# Side-chain chemistry of a minibinder against a Streptomyces peptidoglycan binding-like protein

An extended stretch of backbone, an acidic loop and nonpolar side chains lie close together at this site on a peptidoglycan binding-like domain-containing protein from Streptomyces. A binder has to cover the nonpolar surface while compensating polar groups for the water they lose. All complexes described here are computed models, so every binding outcome is a prediction rather than a measurement.

Target sequence: MNLLPARAAASAALTVSLLLGSAAAASAASAPAEPDLTGLSCGYDNRTPPPPVTLGAKGRTVMEARCLLTFWTGLQATEEEPRDVFGPDAESATRFFQEKRGLPGTGVVDAATWTELRHS

Starting minibinder, 90 residues: MFFLFFKVKSSQKDYEEVVDEYMPQFILSKEILDGGNEIEYTIDVQGEEFKVILFSDKRILMVSESDGAKGTDLFVDALKEAYRLWKAAQ

Predicted starting complex, target first:
């Protein structure tokens, strides 16, 4: 509870920025400023890269892969495939991500896949 | 629980200004911690609450108690745009 100084009141005035994302103007597309975000990480395994992850893997490296896959693909943990288990759902999400990024759709989180998962 | 780190090139102070000046509509609260090494925001995006922490060493952490990837994804997009606007105004 605590955190809402209620009235963030400040707000109201210029809430338009929500629509900024429309990007229609794209004029800044040549975009020197884009590189400011240089990498993503979930903090479960900070190695660069972590070891490869394949179907059946478990542990903190899997938590890292799944966290990044959640960000990019919407992958969710279930009771059958919890966040530290690389099961069929994670493998399918990996293939989907790989294909979207122009990588071979192997379903294995290899070094190239790790690089793409962490590239913004 | 969901969390994500970003590594950035611009300073903590620059990103504090970006968030405060260009993204105030998302801020529920702000707290300076660890002697200024951490600036913690509580953020709301479309009803989804999460923490965003700016570190003095050019990392940004986002933490959600939910499966919060959607709200954090939207915030990242907004943050990139806010940064572009802030940069253009420098």
């Amino acid at each position: 509870m605590n955190l809402l100084p209620a009235r963030a009141a400040a707000s109201a005035a210029l809430t338009v920025s929500l629509l900024l994302g429309s990007a229609a103007a794209a004029s800044a597309a040549s975009a020197p400023a884009e590189p400011d975000l240089t990498g993503l990480s979930c903090g479960y395994d900070n190695r660069t890269p972590p070891p490869p992850v394949t179907l059946g893997a478990k542990g903190r490296t899997v938590m890292e892969a799944r966290c990044l896959l959640t960000f990019w693909t919407g992958l969710q943990a279930t009771e059958e495939e919890p966040r530290d288990v690389f099961g069929p759902d994670a493998e399918s999400a990996t293939r989907f991500f790989q294909e979207k990024r122009g990588l071979p759709g192997t379903g294995v989180v290899d070094a190239a896949t790790w690089t793409e998962l962490r590239h913004s | 629980m969901f969390f994500l780190f970003f590594k950035v090139k611009s300073s903590q102070k620059d990103y504090e200004e970006v968030v405060d000046e260009y993204m105030p509509q998302f801020i529920l609260s702000k707290e300076i911690l660890d002697g200024g090494n951490e600036i913690e925001y509580t953020i709301d995006v479309q009803g989804e609450e999460f923490k965003v922490i700016l570190f003095s060493d050019k990392r940004i952490l986002m933490v959600s108690e939910s499966d919060g990837a959607k709200g954090t994804d939207l915030f990242v997009d907004a943050l990139k745009e806010a940064y572009r606007l802030w940069k253009a105004a420098q």

The binder's first strand pairs with the target backbone at T38, G39 and S41. Target D36 lies near one end of this pairing, and the helical target residues C67 and F71 lie toward the other. Each variant carries one binder mutation and is compared with the reference, the best design up to that point.

## The acidic loop and its surroundings

Y to E at position 83 is predicted to be damaging. The tyrosine, in the second helix, rests against target D36 and hydrogen-bonds to it, whereas the glutamate variant has no reliable placement on the target. Loss of the ring and its hydroxyl is the likely cause, perhaps compounded by repulsion between carboxylates.

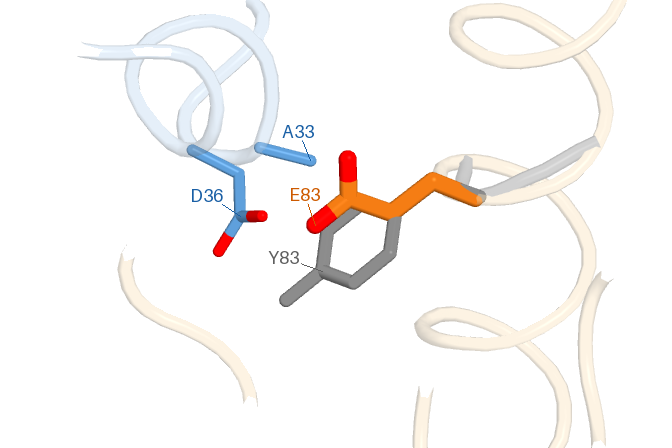
Y to E at position 83, overlaid on the reference pose, with the old side chain gray, the new one orange, and target A33 and D36 blue. Only one of the repeated predictions is pictured each time, with dashes for its possible hydrogen bonds; a bond that most other predictions lack is treated as absent in the text.

With Y to N at position 15, the design is expected to be a weaker binder. From the first helix, Y15 also packs against target D36 and hydrogen-bonds to it. Asparagine may be unable to reproduce that combination, and the complex becomes uncertain.

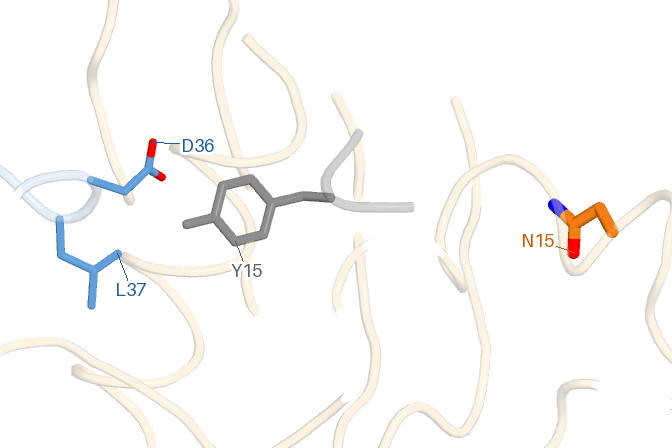
Y to N at position 15, overlaid on the reference pose beside target D36 and L37.

V to L at position 8 makes the modelled interface deteriorate. This first-strand valine only grazes target D36, L37 and T38, yet leucine leaves no well-defined binding mode. Such light contacts do not explain the result.

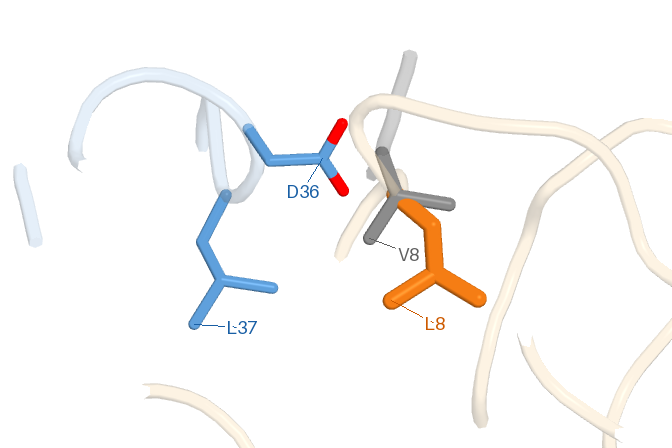
V to L at position 8, superimposed on the reference pose with target D36 and L37.

The variant with S to G at position 10 is predicted to bind more weakly. The loop serine hydrogen-bonds to target D36 through its backbone and its side chain. Glycine removes the hydroxyl and may loosen the loop, which could explain why the binder's position becomes doubtful.

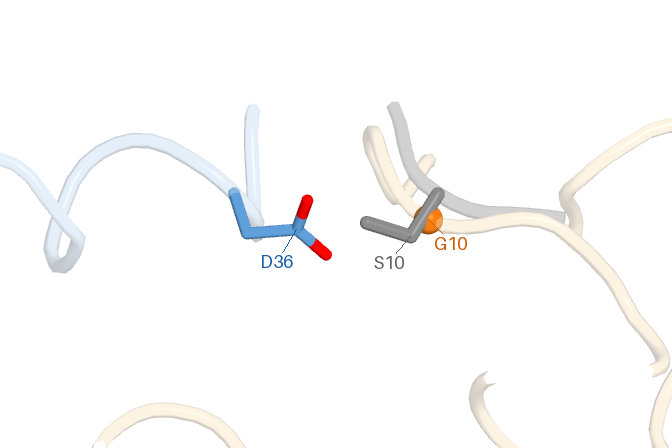
S to G at position 10, overlaid on the reference pose next to target D36.

## The pairing strand

F to Y at position 5 yields what is expected to be a weaker binder. F5 lies against target S41, and their backbones are hydrogen-bonded. Tyrosine could in principle pair the same way, but no dependable complex emerges, and the contacts do not show why.

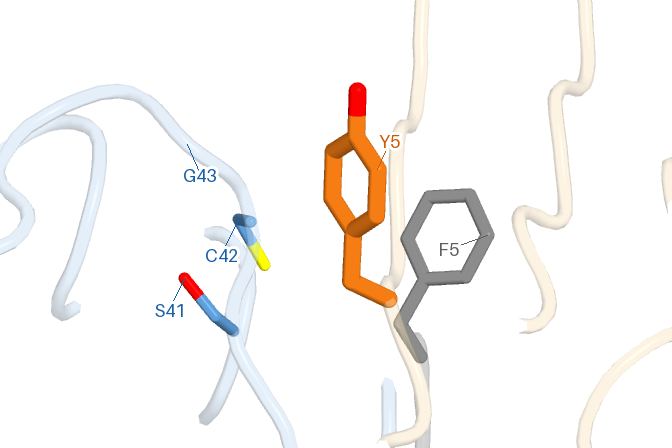
F to Y at position 5, with target S41, C42 and G43.

The modelled interface also deteriorates with F to Y at position 6. The phenylalanine sits against target L37 and L40, while the tyrosine variant cannot be placed with confidence. A hydroxyl is plausibly unwelcome beside leucine side chains, which offer it no hydrogen-bond partner.

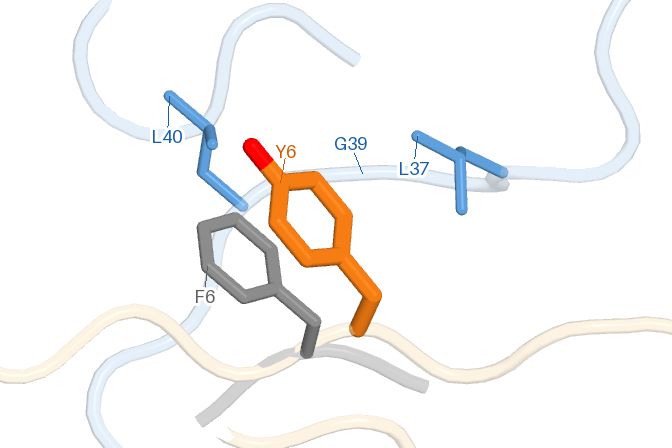
F to Y at position 6, with target L37, G39 and L40.

## The helix positions facing the aspartate

Y to R at position 83 is predicted to weaken binding. The tyrosine's packing and hydrogen bond at target D36 give way to an uncertain complex. Although arginine could form a salt bridge, opposite charge apparently does not substitute for the phenol's shape.

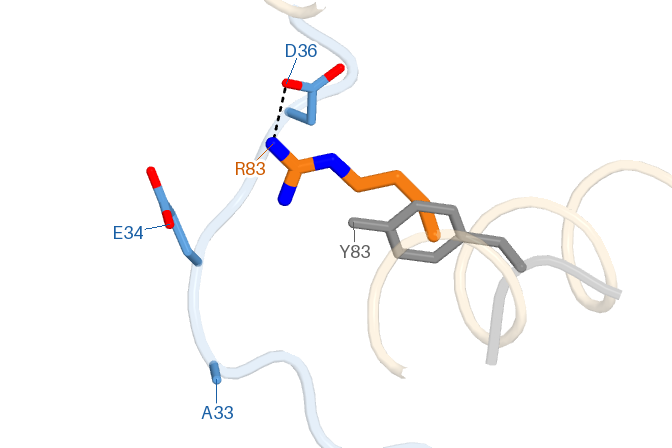
Y to R at position 83, near target A33, E34 and D36.

Y to Q at position 15 is predicted to be damaging. Glutamine reaches farther than asparagine and can donate a hydrogen bond, but no reliable arrangement replaces the tyrosine's contact with target D36. This suggests that the rigid ring matters.

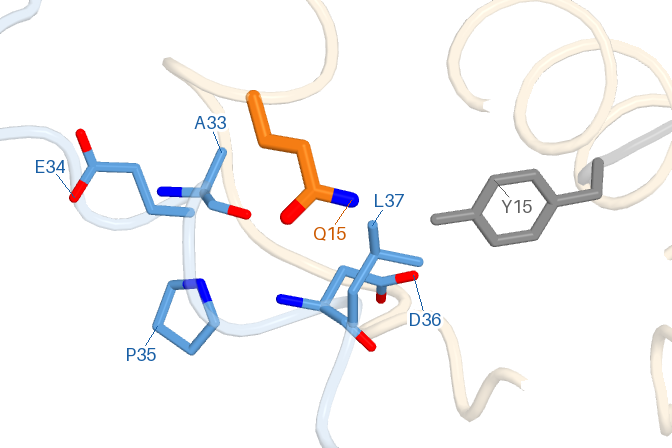
Y to Q at position 15, overlaid on the reference pose with target A33 through L37.

With Y to E at position 15, the design is again predicted to bind more weakly. An acid replaces the ring and donor that meet target D36, and the binding mode is unresolved. Repulsion may contribute, but the neutral replacements also do worse, pointing to loss of the tyrosine as the shared cause.

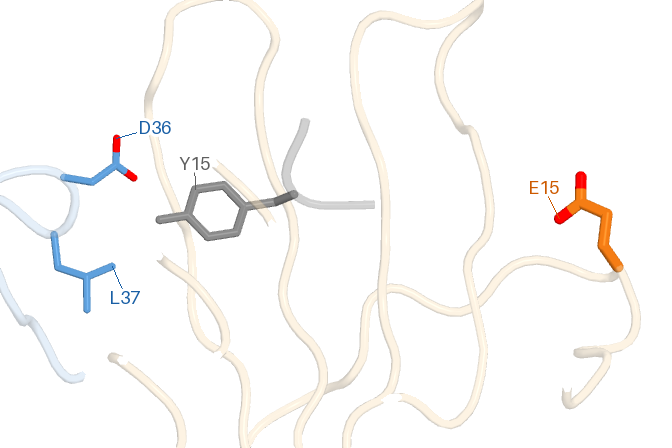
Y to E at position 15, superimposed on the reference pose beside target D36 and L37.

## The edges of the interface

F to M at position 2 causes the modelled interface to deteriorate. Early in the first strand, F2 contacts target C67. The methionine variant has no settled placement, perhaps because a flexible chain covers this helix surface less well than a flat ring.

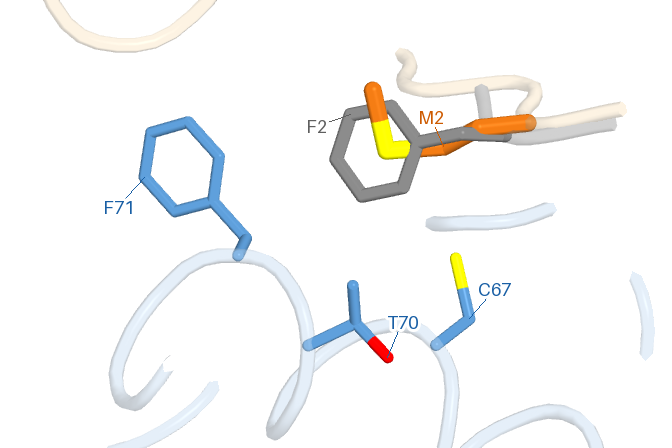
F to M at position 2, with target C67, T70 and F71.

A to I at position 69 is expected to give a weaker binder. This loop alanine has no persistent target contact in the reference, and the complex with isoleucine is poorly defined. No lost side-chain contact accounts for the outcome.

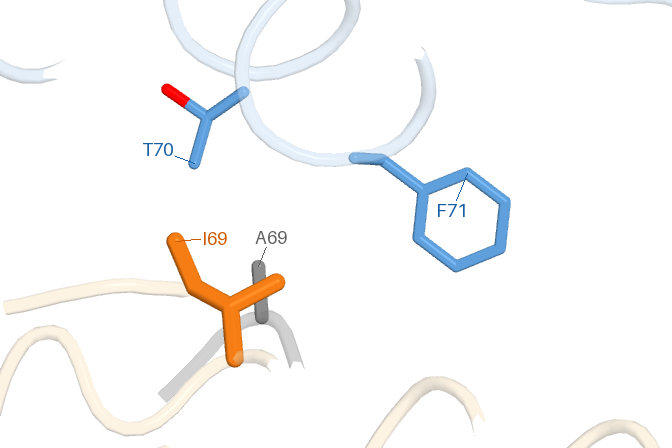
A to I at position 69, overlaid on the reference pose near target T70 and F71.

Y to M at position 83 is predicted to be damaging. Methionine offers nonpolar bulk but cannot reproduce the hydrogen bond to target D36, and the binder's placement is unreliable. Acidic, basic and nonpolar replacements all fall short here, suggesting a specific fit for tyrosine.

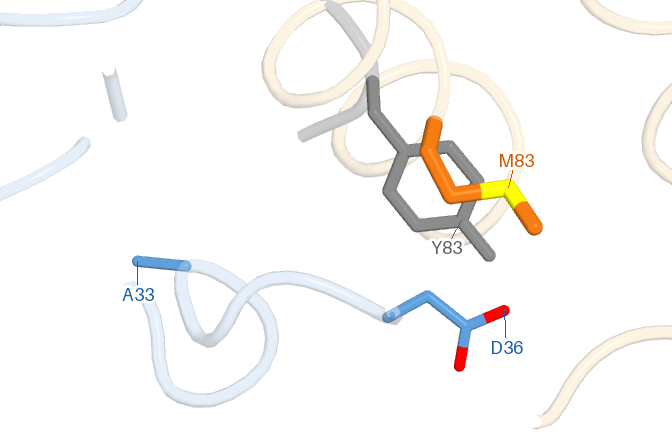
Y to M at position 83, beside target A33 and D36.

The variant with L to I at position 28 is predicted to bind more weakly. The leucine, in the second strand, makes no sustained contact with the target, yet its isomer leaves the complex uncertain. The effect may be indirect, through the binder's own packing.

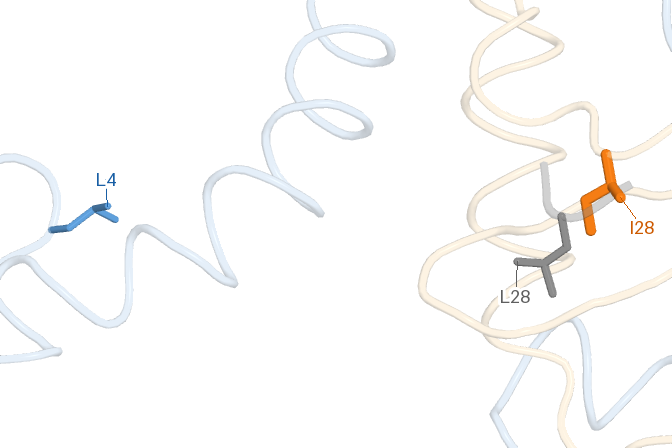
L to I at position 28, shown with the target's L4.

## The first strand and second helix

With F to Q at position 3, the design is predicted to bind far more tightly. The phenylalanine lies against target C42, G43 and Y44, whereas glutamine hydrogen-bonds to the backbone of C42. The binder shifts, giving up packing of its L4 on target L40 and its F5 on target S41. A plausible reading is that the amide satisfies a backbone group that a ring can only cover. This variant becomes the reference.

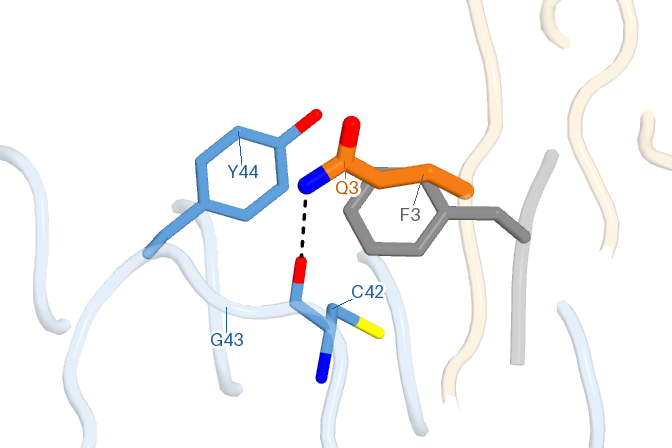
F to Q at position 3, with target C42, G43 and Y44.

K to F at position 70 is predicted to be damaging. The lysine, in the second helix, only brushes target Q76, and phenylalanine finds no lasting partner. Binder L4 regains target L40, but binder F2 loses the contact with target T70 that it has in the reference. The ring appears to add hydrophobic surface without covering the target, and K70 is retained.

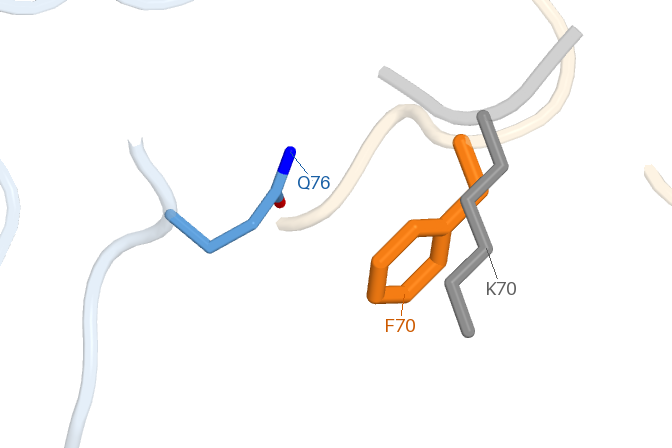
K to F at position 70, near target Q76.

D to K at position 73 improves the modelled interface. The aspartate, also in the second helix, scarcely reaches target R7 and F71, while lysine lies against target F71 and W72. Its long hydrocarbon stem and positive tip probably suit aromatic rings better than a short carboxylate does.

The binder moves, bringing its L4 onto target L40 and its A69 onto target T70. Binder F2 loses target T70, binder V8 loses target L37, and binder K7 loses its backbone hydrogen bond with target G39. The mutation is carried forward alongside Q3.

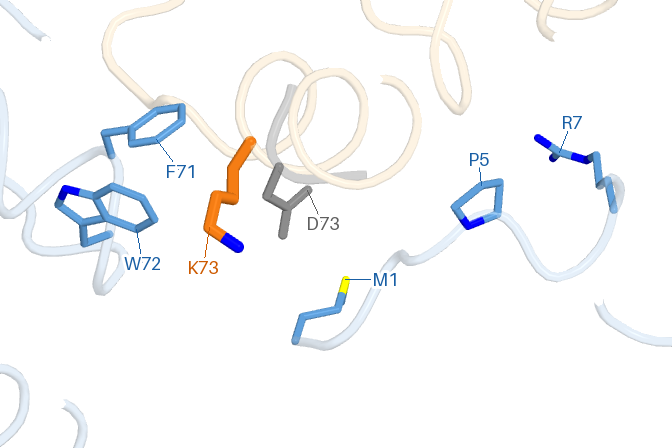
D to K at position 73, with target residues including R7, F71 and W72.

F to I at position 6 is predicted to be advantageous. Isoleucine meets the same target residues as phenylalanine, L37 and L40, but the binder repositions so that its F2 reaches target T70 and its F5 reaches target C42 and G43. A smaller, beta-branched side chain may let the strand settle better while staying nonpolar, consistent with the earlier tyrosine result. The reference now includes I6.

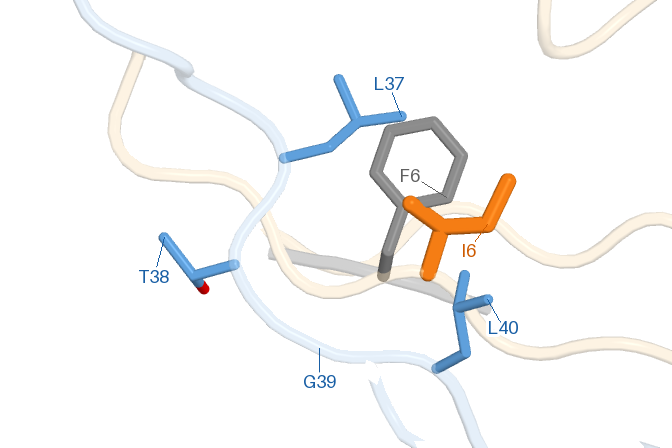
F to I at position 6, with target L37, T38, G39 and L40.

The variant with T to I at position 72 is expected to be a stronger binder. Either residue contacts target F71 from the second helix, but isoleucine presents only hydrocarbon, probably a better match for the ring. Elsewhere, binder F5 regains packing against target S41, and binder K7 loses packing against target G39. The mutation is kept.

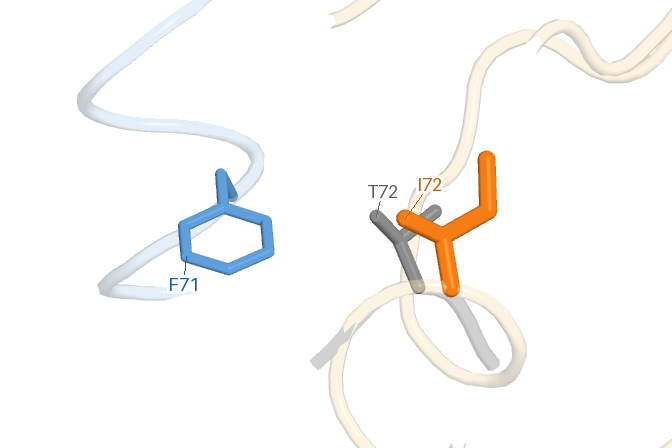
T to I at position 72 beside target F71, with the previous binder overlaid on the new pose.

## The interface as a whole

The highest-ranked design combines F to Q at position 3, F to I at position 6, T to I at position 72 and D to K at position 73. Its complex is modelled with confidence, and it is predicted to bind far more tightly than the starting design.

Final sequence: MFQLFIKVKSSQKDYEEVVDEYMPQFILSKEILDGGNEIEYTIDVQGEEFKVILFSDKRILMVSESDGAKGIKLFVDALKEAYRLWKAAQ

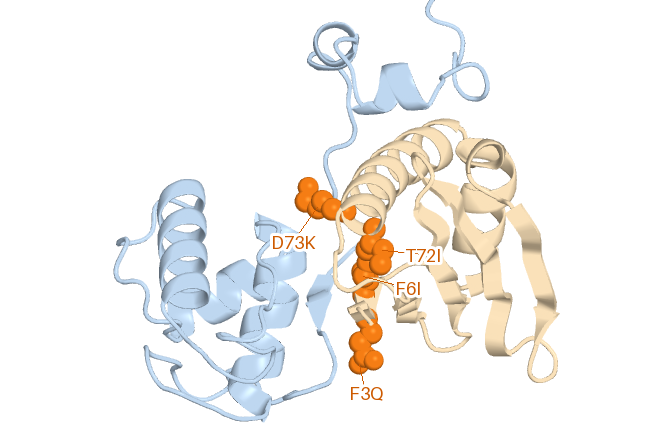
The whole final complex, with the target pale blue, the binder pale orange and side chains that differ from the start as orange spheres.

The predictions favor a binder strand whose backbone pairs with target S41 through position 5 and with target T38 and G39 through position 7. Along it, they favor phenylalanine at positions 2 and 5, an amide at position 3 for the backbone of target C42, and a compact nonpolar residue at position 6 for target L37 and L40.

Around target D36, the preferred partners are the neutral hydroxyl donors S10, Y15 and Y83 of the binder. Target F71 is best served by hydrocarbon cover, supplied by binder F2, L4, I72, V76 and the long side chain of K73, which also reaches target W72.

The predictions argue against replacing those donors, adding a hydroxyl at position 5 or 6, or introducing larger nonpolar residues at positions 8, 69 and 70. Apart from position 70, these cautions come from the starting design, where even mutations without steady target contact unsettle the complex, so they may partly reflect a fragile starting interface.